# Engineering a minibinder against a HigB toxin

The target was the HigB family toxin of a type II toxin-antitoxin system from Bradyrhizobium sp.

Target sequence: MVVIGTDIVERFFAERAGHRGIDAARAQYRAWLAIAEASEWRTPQDVKRSHPKASILKGGRVVFNIKANDYRLIALVQYRDGVLMIRFFGDHDDYDKVDAETV

Starting binder: MSERDRRFLEVLQKMQRRAAESPELEDLEFTVEAQVYFGGFLENLLEKFGGDDEFLRKAIKENKEFMKRLKEKAEELRKSQ

All structures were predicted, and every change in binding was calculated from them rather than measured.

## Contacts around target R80, D81 and V83

Round 1 made the binder replacements M15F and F30R. M15 had rested against target D81 and V83, and F30 against target L76, Q78, V83 and M85. The pair ranked far worse than the starting design, which remained the template. No reliable complex emerged; burying arginine's charge among mostly nonpolar residues may have contributed.

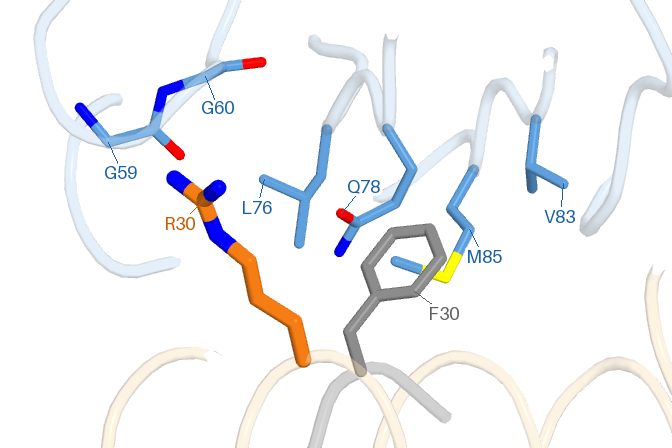
F30R near target L76, Q78, V83 and M85, with the old side chain gray, the new one orange and target residues blue. Only one of the repeated predictions is pictured each time, with dashes for its possible hydrogen bonds; the text follows the consensus of the predictions, so the two can differ.

Round 2 combined K14H and R18E. K14 had no stable contact, while R18 formed a salt bridge with target D81 beside the like-charged target R80. The ranking was essentially unchanged, and the template stayed. H14 hydrogen-bonded to target D81, and E18 lay against R80. Relieved repulsion may have offset the lost bridge.

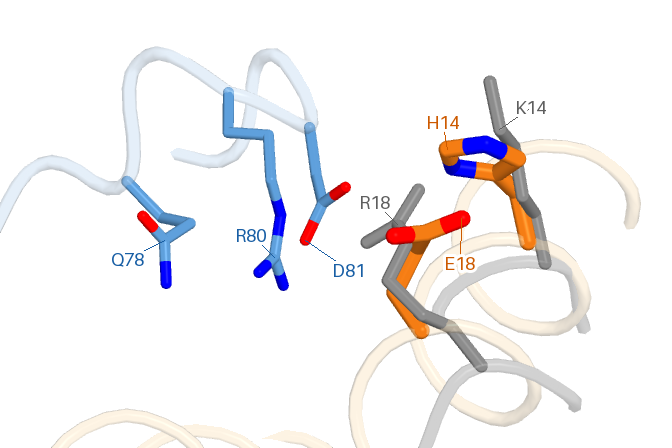
R18E and K14H beside target Q78, R80 and D81.

## The target strand from V2 to I4 and its surroundings

Round 3 introduced E26D and Y37W. E26 had paired with target R80, and Y37 had covered target I4 and G5. The calculation disfavored the variant. D26, perhaps too short, lost the salt bridge, and W37 retained only target I4.

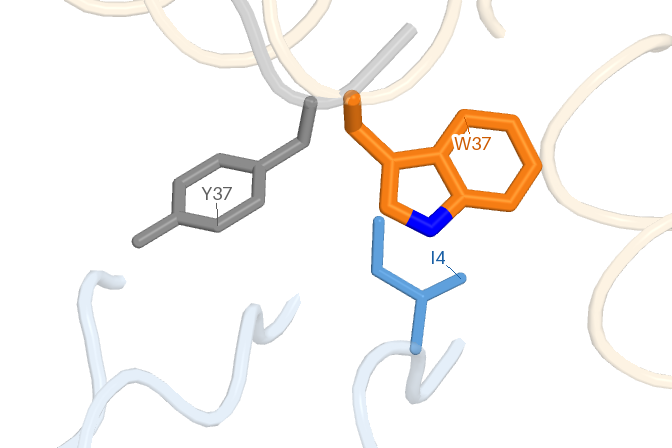
Y37W near target I4, with the old binder superimposed on the new pose.

Round 4 tested F8M, at a ring that touched target V2 and I4. Predicted affinity was higher, and the variant became the template. M8 kept only target V2 and binder Y37 left G5, but binder L12 reached target V83 and binder D27 paired with target R80. Flexible methionine may have let the helices settle more comfortably.

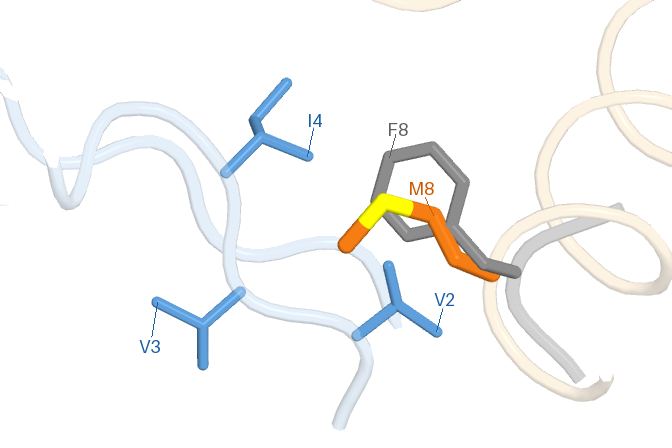
F8M beside target V2, V3 and I4.

Round 5 made E21N in helix 1 and M67Y in helix 3, where neither old residue consistently met the target. The pair was superior by the score and was carried forward. Both positions stayed off the interface, although binder Y37 gained target G5 and M85, and binder M15 gained contact with target V83. The benefit was presumably indirect and cannot be assigned to either replacement.

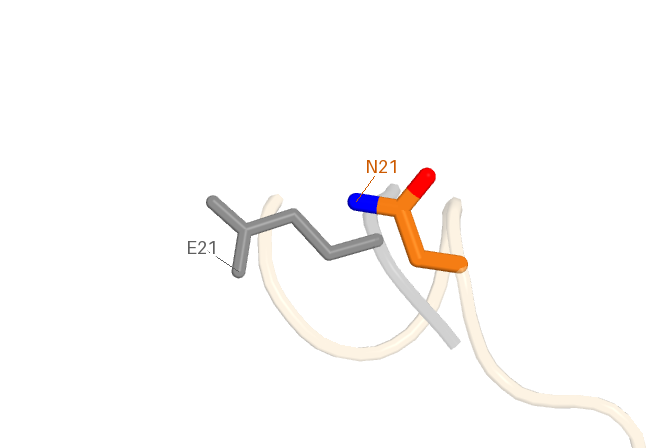
E21N, with no target residue near enough to draw.

## The target surface around M85 and its charged border

Round 6 paired M8L with F30Y. M8 had touched target V2, and F30 had occupied the patch formed by target L76, Q78, V83 and M85. The predicted effect was strongly negative. L8 only grazed the target, while Y30 hydrogen-bonded to the target backbone at L76, Q78 and V83. These bonds may not have repaid the cost of burying a hydroxyl or loosening position 8.

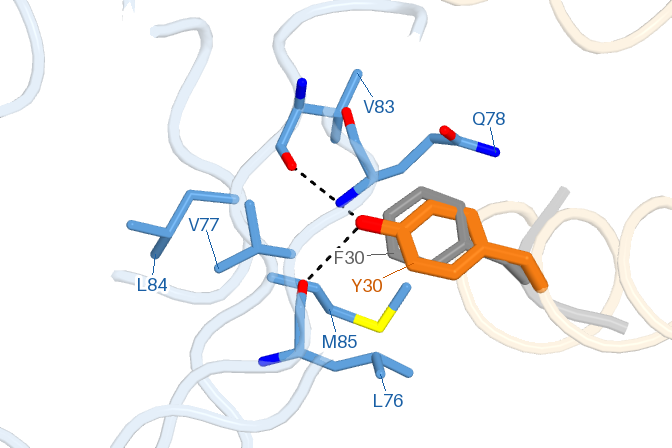
F30Y among target L76, V77, Q78, V83 and M85.

In round 7, R4T and E33R altered the salt-bridge partners of target E37 and R87, respectively. Predicted affinity was much lower. T4 lost contact, and R33, though still on target M85, approached the positive target residues R61 and R87. Two broken bridges and added repulsion were the likely causes.

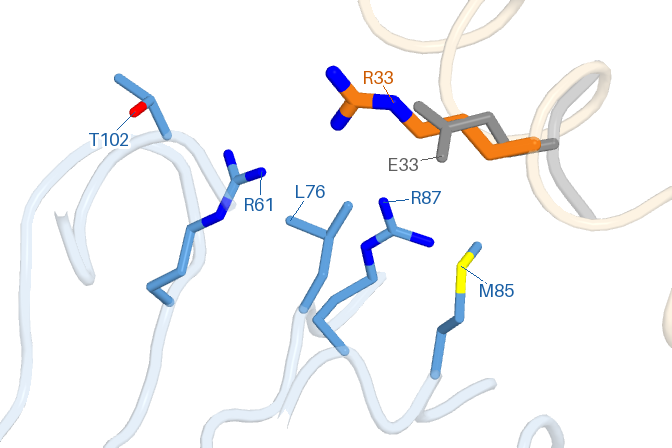
E33R near target R61, L76, M85 and R87.

Round 8 applied K14R and K61E to two lysines lacking persistent target contacts. The variant was inferior by the score. R14 hydrogen-bonded to the backbone of target D81, and binder E61 stayed clear, so the contacts did not explain the decline.

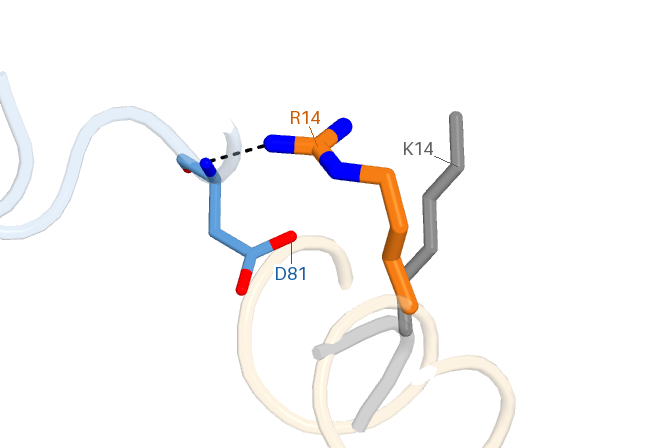
K14R beside target D81.

## The helix faces over target V2, I4 and V83

Round 9 brought together M8K and M15F, at methionines lying on target V2 and on target D81 and V83, respectively. The calculation strongly disfavored them. K8 still reached target V2, but both F15 and binder L12 lost target V83. A charge near nonpolar surface, a rigid ring, or both may have disturbed helix 1.

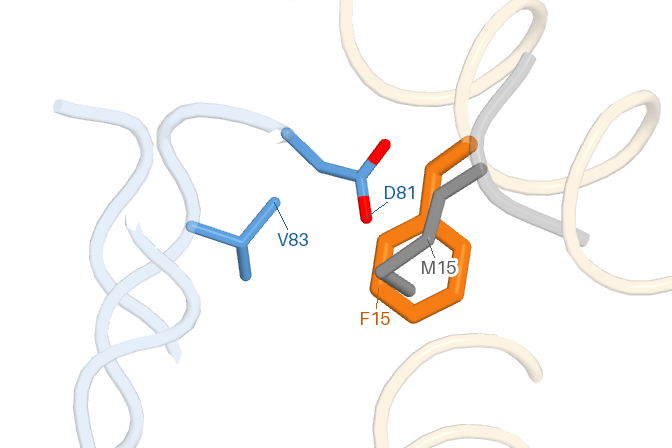
M15F beside target D81 and V83.

Round 10 tried V11D and Y37H. V11 had contacted target V2, and Y37 target I4, G5 and M85. The design ranked far worse. Both new residues kept those partners, but binder M8 lost target V2 and binder L12 lost target V83. Pressing a carboxylate against valine was a plausible penalty.

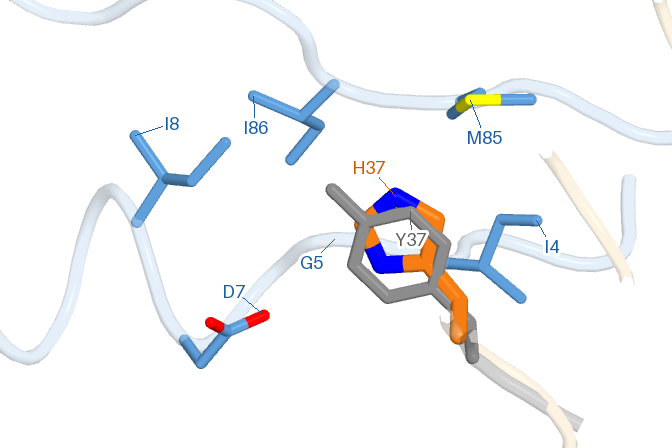
Y37H near target I4, G5, D7 and M85.

Round 11 made R7G and V11I. R7 had only brushed target M1, V2 and E37, while V11 sat on V2. Predicted affinity was far lower. G7 made no lasting contact; I11 kept target V2, but binder L12 again lost target V83. Glycine may have destabilized the helix, or isoleucine may have crowded the interface.

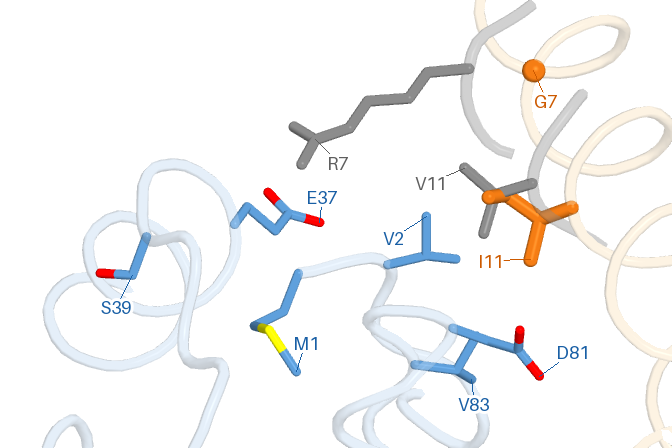
V11I and R7G near target M1, V2, E37 and V83.

Round 12 combined Q35S, at a position with no regular target partner, with Y37H, at the ring over target I4, G5 and M85. The calculation favored the pair, and both entered the template. S35 made no stable contact, and H37 preserved all three of tyrosine's. This implicated V11D in round 10, although the contacts did not reveal which replacement helped here, or why.

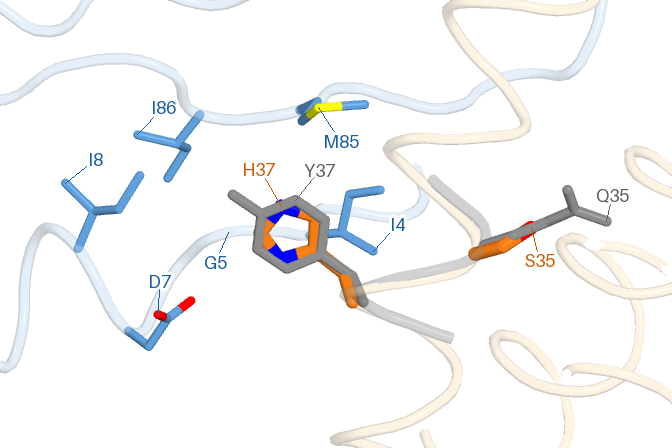
Y37H and Q35S with target I4, G5, D7 and M85.

Round 13 tested V11Y alone, again at the valine facing target V2. It was markedly inferior by the score. Y11 spanned target V2 and V83, but binder L12 lost both, and binder M15 lost target D81. The large ring apparently displaced its neighbors.

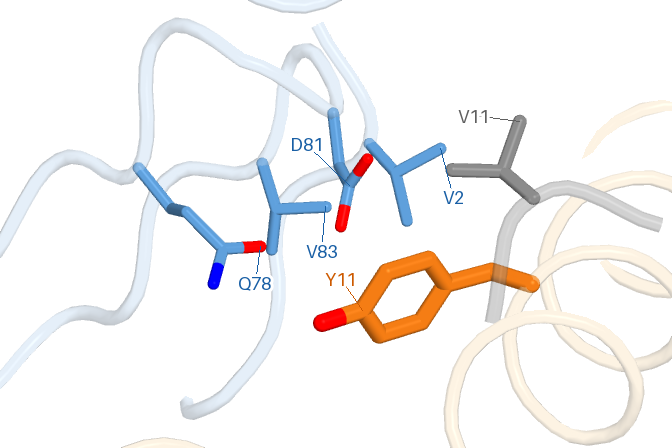
V11Y near target V2, Q78, D81 and V83.

## The target segment from L76 to R87

Round 14 introduced R4D, at the partner of target E37, and F30N, at the ring on target L76, Q78, V83 and M85. The predicted effect was large and negative. D4 formed no salt bridge, and N30 retained only target L76. Lost charge pairing and lost nonpolar burial probably both mattered.

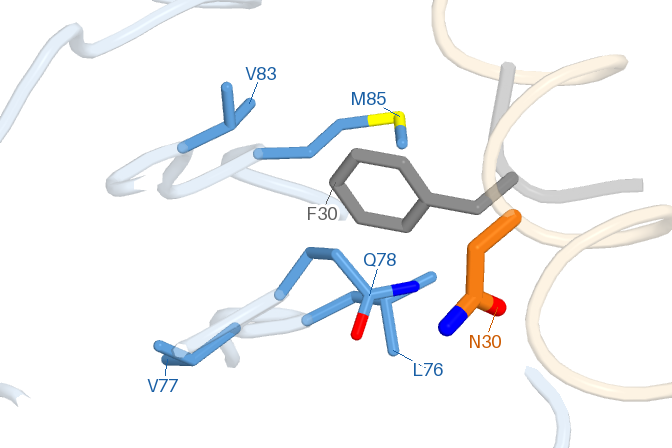
F30N among target L76, Q78, V83 and M85.

Round 15 made M15L and F30L. M15 had met target D81, F30 had met target L76, Q78 and M85, and they shared target V83. The variant ranked far worse. Its binding mode could not be predicted with confidence, suggesting that hydrophobicity without the matching shape was insufficient at one or both positions.

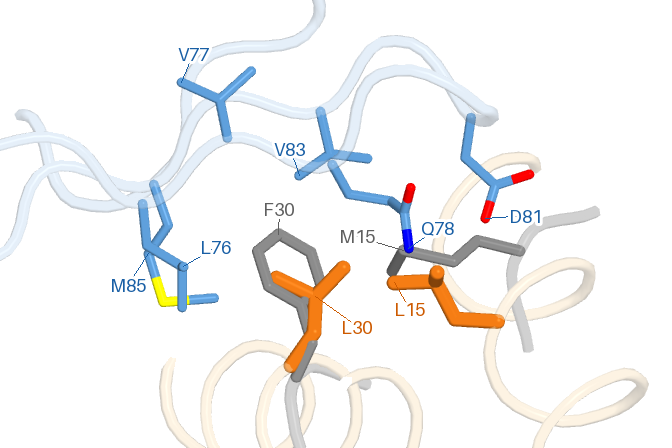
F30L and M15L near target L76, Q78, D81, V83 and M85.

Round 16 joined R7F to R18G. R7 had lightly touched target M1, V2 and E37, while R18 lay along target R80 and paired with D81. The calculation heavily disfavored the combination. No dependable pose resulted, but glycine cannot supply that salt bridge and may also have weakened helix 1.

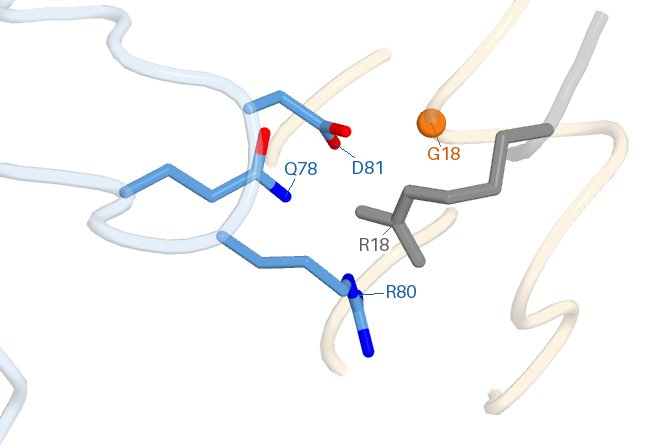
R18G beside target Q78, R80 and D81.

Round 17 tested D27Q and E33W. D27 had bonded to target Q78 and R80; E33 had touched target M85 and paired with R87. Predicted affinity was lower. Q27 scarcely reached target Q78 and D81, whereas W33 spread across target L76, M85 and R87. The extra packing seemingly failed to make up for two salt bridges.

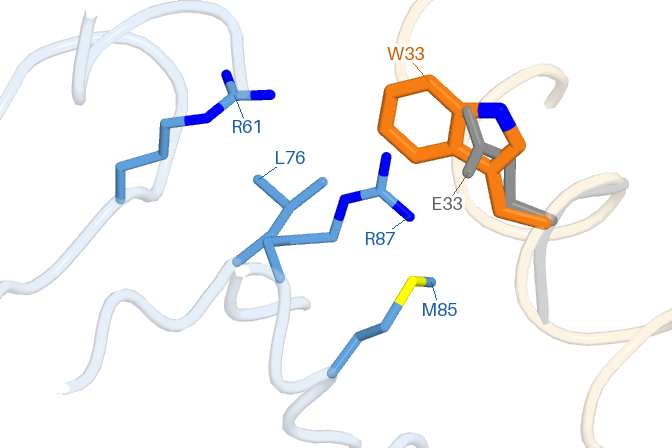
E33W near target R61, L76, M85 and R87.

Round 18 made the single replacement M15Y, at the methionine contacting target D81 and V83. It was far inferior by the score. Y15 lay against target Q78 and D81 but lost V83, suggesting that the ring could not follow methionine's path to this nonpolar contact.

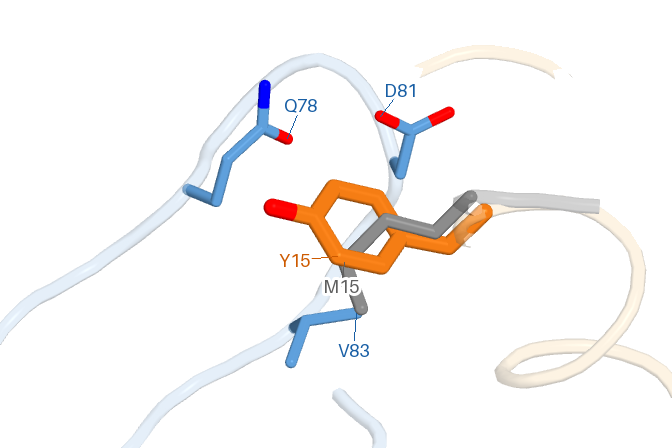
M15Y beside target Q78, D81 and V83.

## The whole interface

The best design was the template from round 12, carrying F8M, E21N, Q35S, Y37H and M67Y. It ranked far better than the start, and its interface was predicted with confidence.

Final binder: MSERDRRMLEVLQKMQRRAANSPELEDLEFTVEASVHFGGFLENLLEKFGGDDEFLRKAIKENKEFYKRLKEKAEELRKSQ

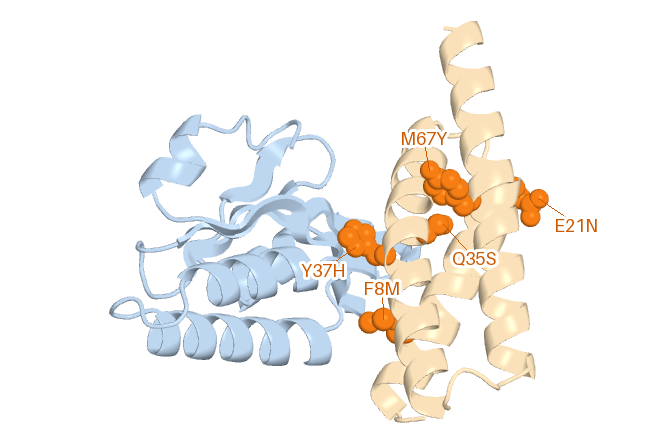
The final complex, with the target pale blue, the binder pale orange and side chains that differ from the start as orange spheres.

For this target, the predictions favor a closely fitted nonpolar center. Binder position 30 suits phenylalanine, covering target L76, Q78, V83 and M85. Flexible methionines at 8 and 15, a small valine at 11 and leucine at 12 together cover target V2, I4 and V83. Histidine or tyrosine at 37 fits over target I4, G5 and M85.

Around that center, they favor complementary charges: binder R4 and R18 opposite target E37 and D81, and binder D27 and E33 opposite target R80 and R87. The clearest thing to avoid is tyrosine at binder position 11 or 15. Paired replacements argue, less directly, against charges in the center, other side chains at 30, glycine in helix 1 and giving up salt bridges without compensation.